# Design review: a minibinder for a Holliday junction resolvase

A leucine on a target loop, flanked by an asparagine and a tryptophan, lay at the heart of this site. The target was a Holliday junction resolvase from Gammaproteobacteria, possibly a single domain of it.

Target sequence: MPSELHELLCKKSARWLKKHGFPVSAPNVWGAGSRERVDAIGFRQQCAVLIEVKVSRSDFLSDKRKPERSCGGVGTYRFYVAPEGLLSVSEMPNKWGLIEWNGRSLSMRHGPQGNLWPAFKNASMNGWKEFANEPCETSERSLLYTIARKSLTI

Starting binder, 72 residues: SEEEDDRMLREGDESPDGARIAAQYFFDQAVLAVEAGDPSAERYKRFTKKRLKKSDVNESDIQAVRKYVDSN

Computed backbone of the complex, before any changes:
């Protein structure tokens, strides 16, 4: 069961996103119809960052079989989060980065060099374009709604 | 409200990382306003530059933002 470490890294990823300028961040978020779950996602008004946590190589390799979404994926910036040494930079899909956990903290292994995180409309600056994906806004809206509902109490 | 959001961001944390987060917000708004032809773009550009000066934004990102703001 990939359960305790995977869950820990999802939570650490959401915290990491908040520190990087995405105040609406959560682990384990389900999209519309509960057909898609993201391991972590963080939002600011005009930009989202997607995290996929991998704690085994077999799970990472199976991702190559996922069908393409009809309007693309979620997140302008997209990262795998994994324990140090599990994945290599050379295996990252085009426009995906890699964040590594060393047993204490997360750090960028492969990704943009800056810290501005420009929204997709202006992501061609400063080498950001190599990691920028056009997001599916409909899918992002669904995830954001889920986060908002979970935050409400009755 | 929009007024509360604007006030909070203008009065936000003066720490280097707080200034970076405010700059992210104001730059997003500047780009939207430029694309819409909205005269508020000039205000958002000024706020972006002001927050960048106090921020820990990487120098290459600062230069790229200034280039955008000066060209648009």
């Amino acid at each position: 069961m990939p359960s305790e470490l995977h869950e820990l890294l999802c939570k650490k990823s959401a915290r990491w996103l908040k520190k990087h300028g995405f105040p609406v961040s959560a682990p384990n978020v389900w999209g519309a119809g509960s057909r898609e779950r993201v391991d972590a996602i963080g939002f600011r008004q005009q930009c989202a960052v997607l995290i996929e946590v991998k704690v085994s190589r077999s799970d990472f390799l199976s991702d190559k079989r996922k069908p393409e979404r009809s309007c693309g994926g979620v997140g302008t910036y997209r990262f795998y989060v994994a324990p140090e040494g599990l994945l290599s930079v050379s295996e990252m899909p085009n426009k995906w980065g890699l964040i590594e956990w060393n047993g204490r903290s997360l750090s960028m292994r492969h990704g943009p060099q800056g810290n501005l995180w420009p929204a997709f409309k202006n992501a061609s600056m400063n080498g950001w374009k190599e990691f920028a994906n056009e997001p599916c806004e409909t899918s992002e809206r669904s995830l954001l709604y889920t986060i908002a509902r979970k935050s409400l109490t009755i | 409200s929009e007024e509360e959001d604007d006030r909070m961001l203008r009065e936000g944390d003066e720490s280097p990382d707080g200034a970076r987060i405010a700059a992210q917000y104001f730059f997003d708004q500047a780009v939207l306003a430029v694309e819409a032809g909205d005269p508020s773009a000039e205000r958002y550009k000024r706020f972006t530059k002001k927050r960048l000066k106090k921020s820990d934004v990487n120098e290459s990102d600062i230069q790229a933002v200034r280039k955008y703001v000066d060209s648009n």

That leucine, target L116, met the binder's helix 2, helix 4 and, through neighbouring N115, the loop leading into helix 4. Helix 2 also reached target R44, Q45, Q46 and K121. All structures and binding effects here came from a computer model, and none were measured. Every change was made in the binder and compared with the current lead, initially the starting design.

## 1. D28Y

Binder D28, in helix 2, formed a salt bridge with target R44 and rested against Q46. Tyrosine was predicted to be severely damaging. No reliable pose emerged, perhaps because the bulky, neutral ring could not replace the charge pair.

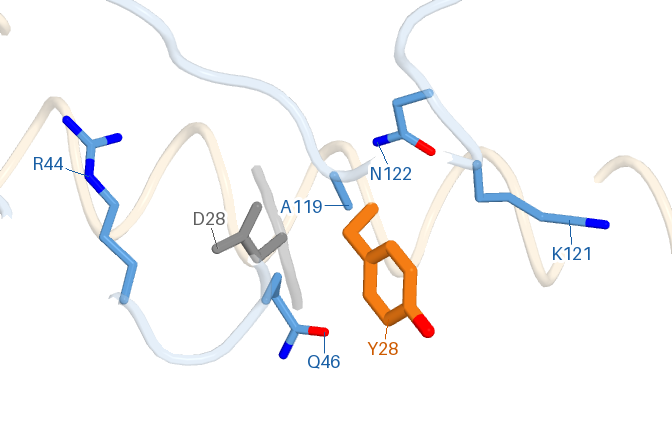
D28Y among target R44, Q46, A119, K121 and N122, with the old side chain gray, the new one orange and target residues blue. Only one of the repeated predictions is pictured each time, with dashes for its possible hydrogen bonds; the text counts only contacts that most of the models share.

## 2. D61Y

In helix 4, binder D61 hydrogen-bonded to the backbone of target N115 and L116 and to W128, also packing against the latter two. Computed binding went down steeply with tyrosine. The model could not place the binder confidently, suggesting that a large ring was a poor substitute in this polar network.

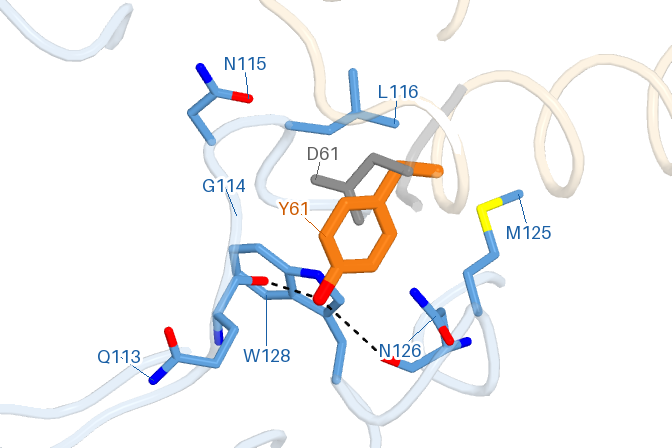
D61Y beside target Q113 to L116, M125, N126 and W128.

## 3. D61N

Asparagine kept the size of the aspartate that bonded to the target loop and W128, but removed its charge. The predicted loss was large, again without a dependable pose. Shape alone evidently fell short: backbone and indole NH groups donate hydrogen bonds, and a carboxylate accepts them better than an amide does.

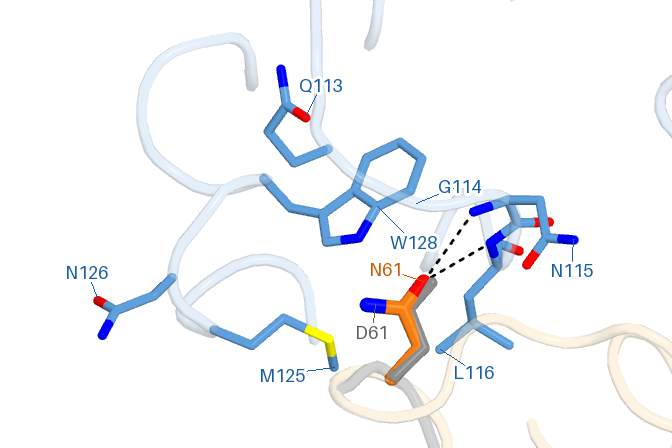
D61N with target Q113 to L116, M125, N126 and W128.

## 4. D28M

Flexible methionine replaced the binder's partner for target R44. This variant was a poorer predicted binder, though less drastically than the tyrosine version. M28 lay against target Q45 and Q46, binder E4 gained a hydrogen bond to Q45, and binder I21 left target G21. The new contacts apparently could not repay the lost salt bridge.

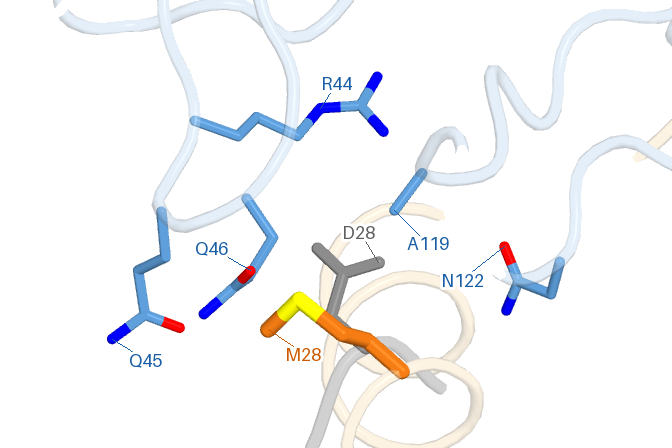
D28M near target R44, Q45, Q46, A119 and N122.

## 5. Q24Y and S60T

Binder Q24, in helix 2, packed against target R44 and L116 and hydrogen-bonded to the L116 backbone. S60, in helix 4, only grazed target N126. The pair was far inferior by the score. The pose shifted, and Y24 lay against target N115 and L116 without the backbone bond, while T60 remained peripheral. Losing that bond was a plausible cause, but neither change was tested alone.

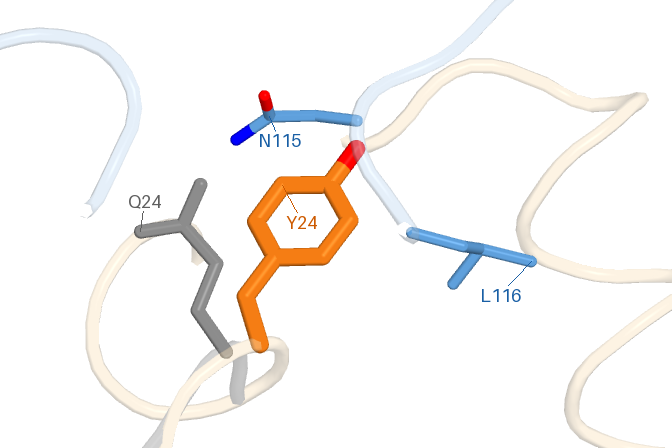
Q24Y beside target N115 and L116, with the old binder superimposed on the new pose.

## 6. L32A and D61I

Binder L32, in helix 2, leaned on target Q46, while D61 bonded to the target loop and W128. Together the changes brought a large predicted loss. The binder docked differently, with neither new residue in lasting contact. Isoleucine cannot make aspartate's side-chain hydrogen bonds, which may have sufficed, so the effect of L32A stayed unknown.

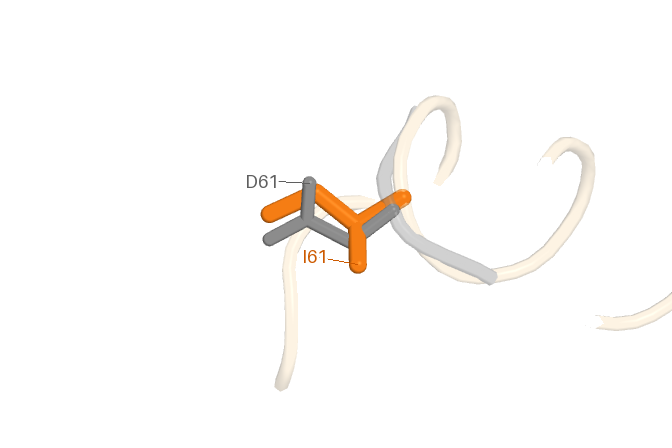
D61I with the old binder overlaid on the new pose and no target residue near enough to draw.

## 7. V65A

Binder V65, in helix 4, lightly brushed target L116 and M125. Alanine was predicted to be advantageous, and this variant became the current lead. A65 touched the same residues just as faintly, so the contacts did not explain the gain. Alanine's strong helix preference or smaller size may have helped.

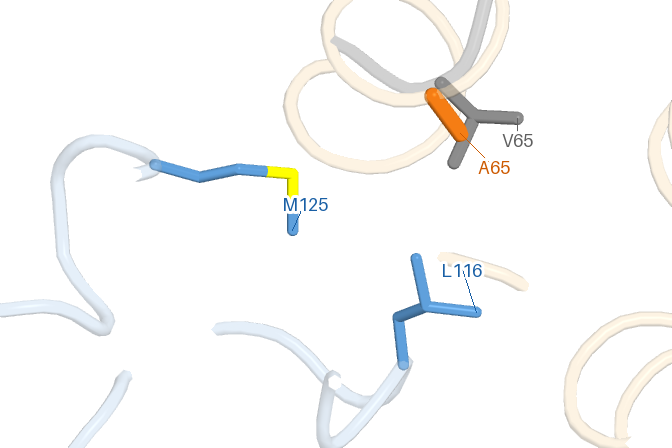
V65A next to target L116 and M125.

## 8. D56K

In the binder loop before helix 4, D56 hydrogen-bonded through its backbone to target N115. With lysine, computed binding fell sharply, and no trustworthy pose was found. Although the contact used the backbone, the aspartate side chain may have shaped the loop or complemented this lysine- and arginine-rich target.

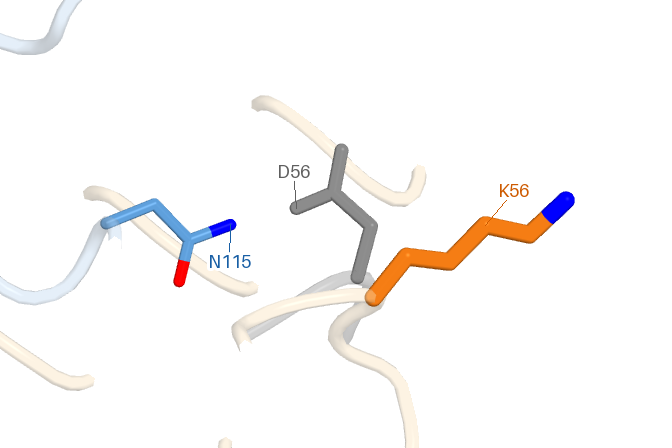
D56K near target N115, with the variant overlaid on the earlier pose.

## 9. D56S

Small, neutral serine was tried at the same loop position facing target N115. It was much inferior by the score. The backbone bond survived, and binder N58 even added contacts with target Q113 and N115, leaving the drop unexplained by contacts. Both replacements removed a negative charge, which hinted that the carboxylate itself mattered.

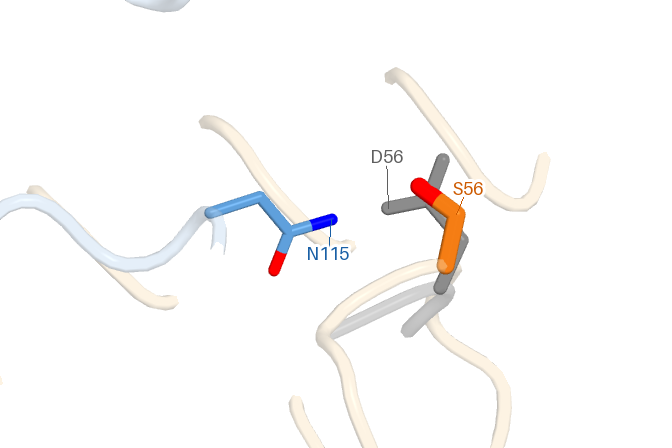
D56S beside target N115.

## 10. E11L and E14Q

Neither of these glutamates in binder helix 1 touched the target consistently. Computed binding went up, and both changes joined V65A in the current lead. The new residues also stayed clear of the target, but binder E4 now hydrogen-bonded to target Q45, binder Y25 packed against Q45, and binder L32 reached target K121. The benefit was probably indirect, perhaps from less charge repulsion within acidic helix 1, and could not be assigned to either change.

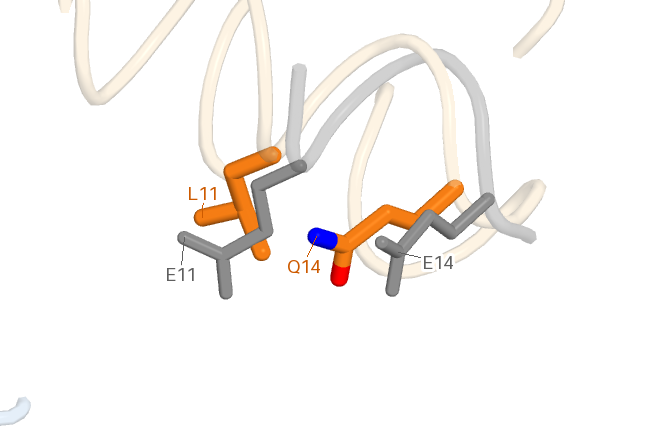
E11L and E14Q, with no target residue close enough to show.

## 11. E35L and V57W

Binder E35, in helix 2, formed a salt bridge with target K121, and V57, in the loop, rested on target L116. This combination was predicted to be highly damaging. No credible pose remained. The missing charge pair, crowding by tryptophan, or both could have been responsible.

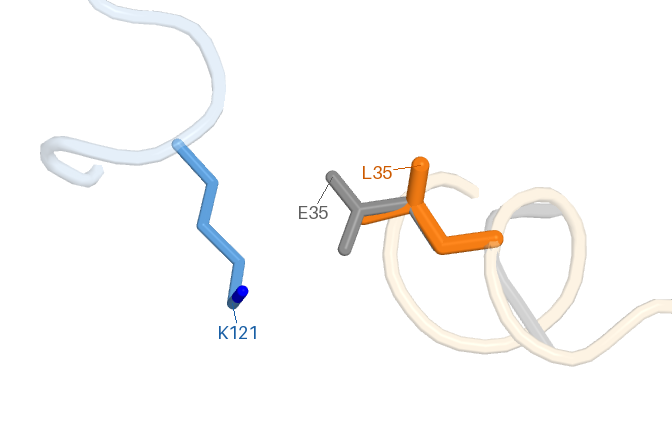
E35L near target K121, with the variant placed on the earlier pose.

## 12. Q24F and N58D

Binder Q24 bonded to the backbone of target L116. Binder N58, in the loop, bonded to the target Q113 backbone and to N115, and lay against G114. The result was a far poorer predicted binder, with no convincing pose. Both changes removed an amide able to donate hydrogen bonds, a possible explanation, though their effects could not be separated.

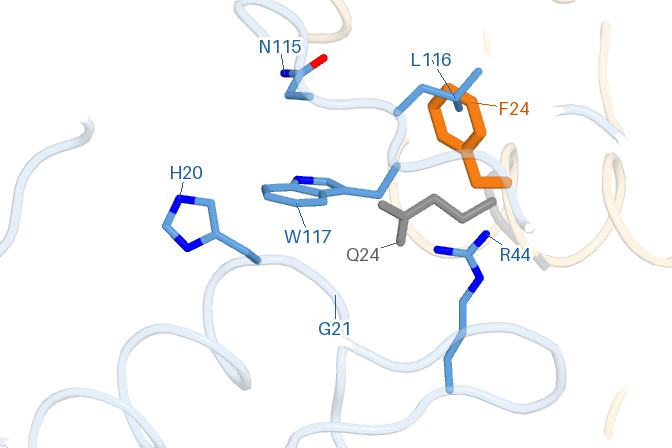
Q24F among target H20, G21, R44, N115, L116 and W117, with the variant overlaid on the earlier pose.

## 13. E35V

Here the glutamate paired with target K121 was changed alone. Valine produced a large predicted loss. V35 made no persistent contact, and the contacts gained in variant 10 disappeared. The salt bridge probably held this end of helix 2 in place, a job that a short, nonpolar side chain could not do.

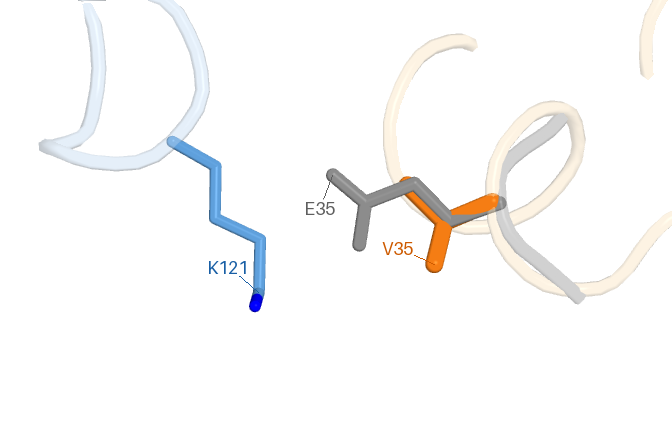
V35 replacing E35 opposite target K121.

## 14. F27A

Binder F27, in helix 2, packed against target L116 and N122. Computed binding dropped a long way with alanine. A27 scarcely reached N122, and binder Q24 lost its packing against L116. Binder D28 and V31 found new contacts with target Q46, but these apparently could not replace the ring's broad hydrophobic surface.

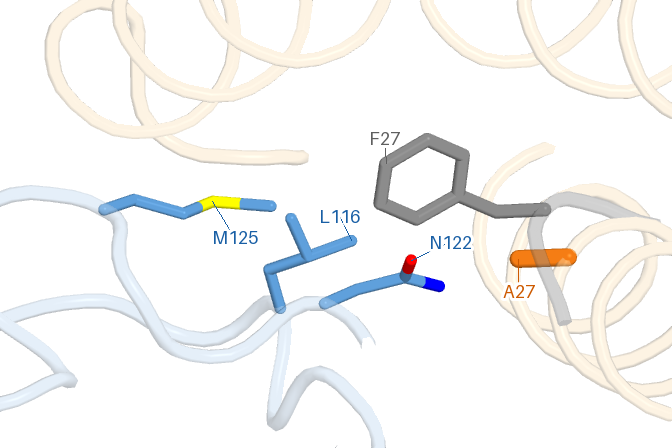
F27A with target L116, N122 and M125.

## 15. D61I and Y68T

Both positions lay in binder helix 4, with D61 bonded to the target loop and W128, and Y68 against target N122. The variant was markedly inferior by the score, and its pose was uncertain. This matched every other removal of D61, so it said little about Y68T itself.

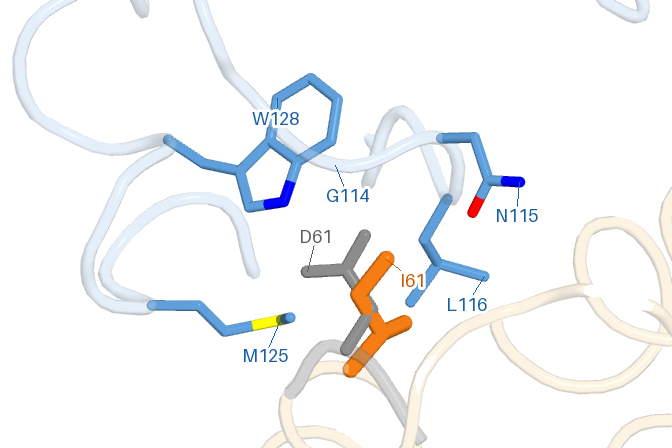
D61I near target G114, N115, L116, M125 and W128, with the variant superimposed on the earlier pose.

## 16. V57D

Binder V57 offered target L116 a compact hydrophobic contact. Aspartate, similar in size, was predicted to be very damaging. The model found no reliable pose, probably because burying a charge against leucine is costly.

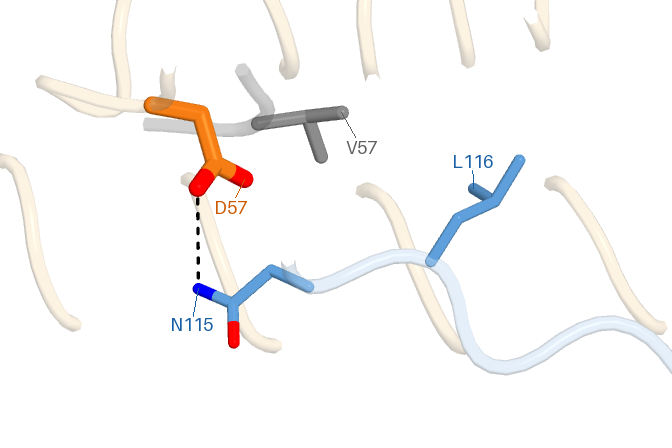
V57D near target N115 and L116, with the variant overlaid on the earlier pose.

## The best design and what this target wants

Variant 10 was the best overall, carrying E11L, E14Q and V65A. It was a far better predicted binder than the start, with a confidently modelled interface.

Final sequence: SEEEDDRMLRLGDQSPDGARIAAQYFFDQAVLAVEAGDPSAERYKRFTKKRLKKSDVNESDIQAARKYVDSN

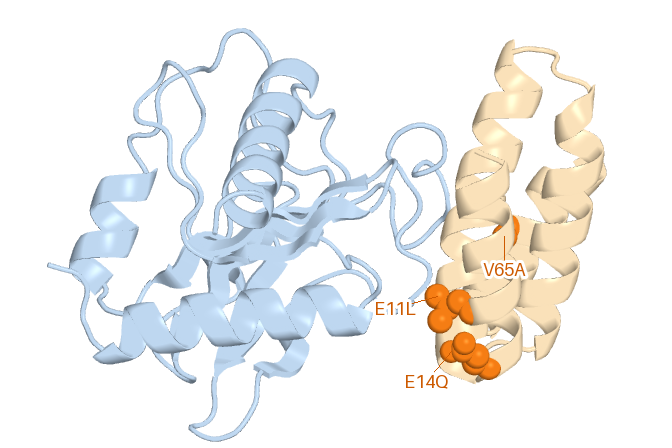
The final complex, with the target pale blue, the binder pale orange and side chains differing from the start as orange spheres.

The predictions favored hydrophobic cover for target L116, from an aromatic ring at binder position 27 and a compact nonpolar residue at 57. They favored aspartate at binder 61, facing the target loop backbone and W128, where even asparagine fell far short. Acids at binder 28 and 35 suited target R44 and K121, and aspartate was preferred at binder 56, for less certain reasons. The binder amides Q24 and N58 also bonded to the target loop and looked worth keeping, although they were only changed in pairs with other edits.

The changes to avoid were removing those acids, shrinking F27 or placing a charge at 57. Every variant that introduced an aromatic ring at the interface also scored much worse. The predicted gains came from the margins: alanine at binder 65 and a pair of neutral residues in helix 1, with the central contacts left intact.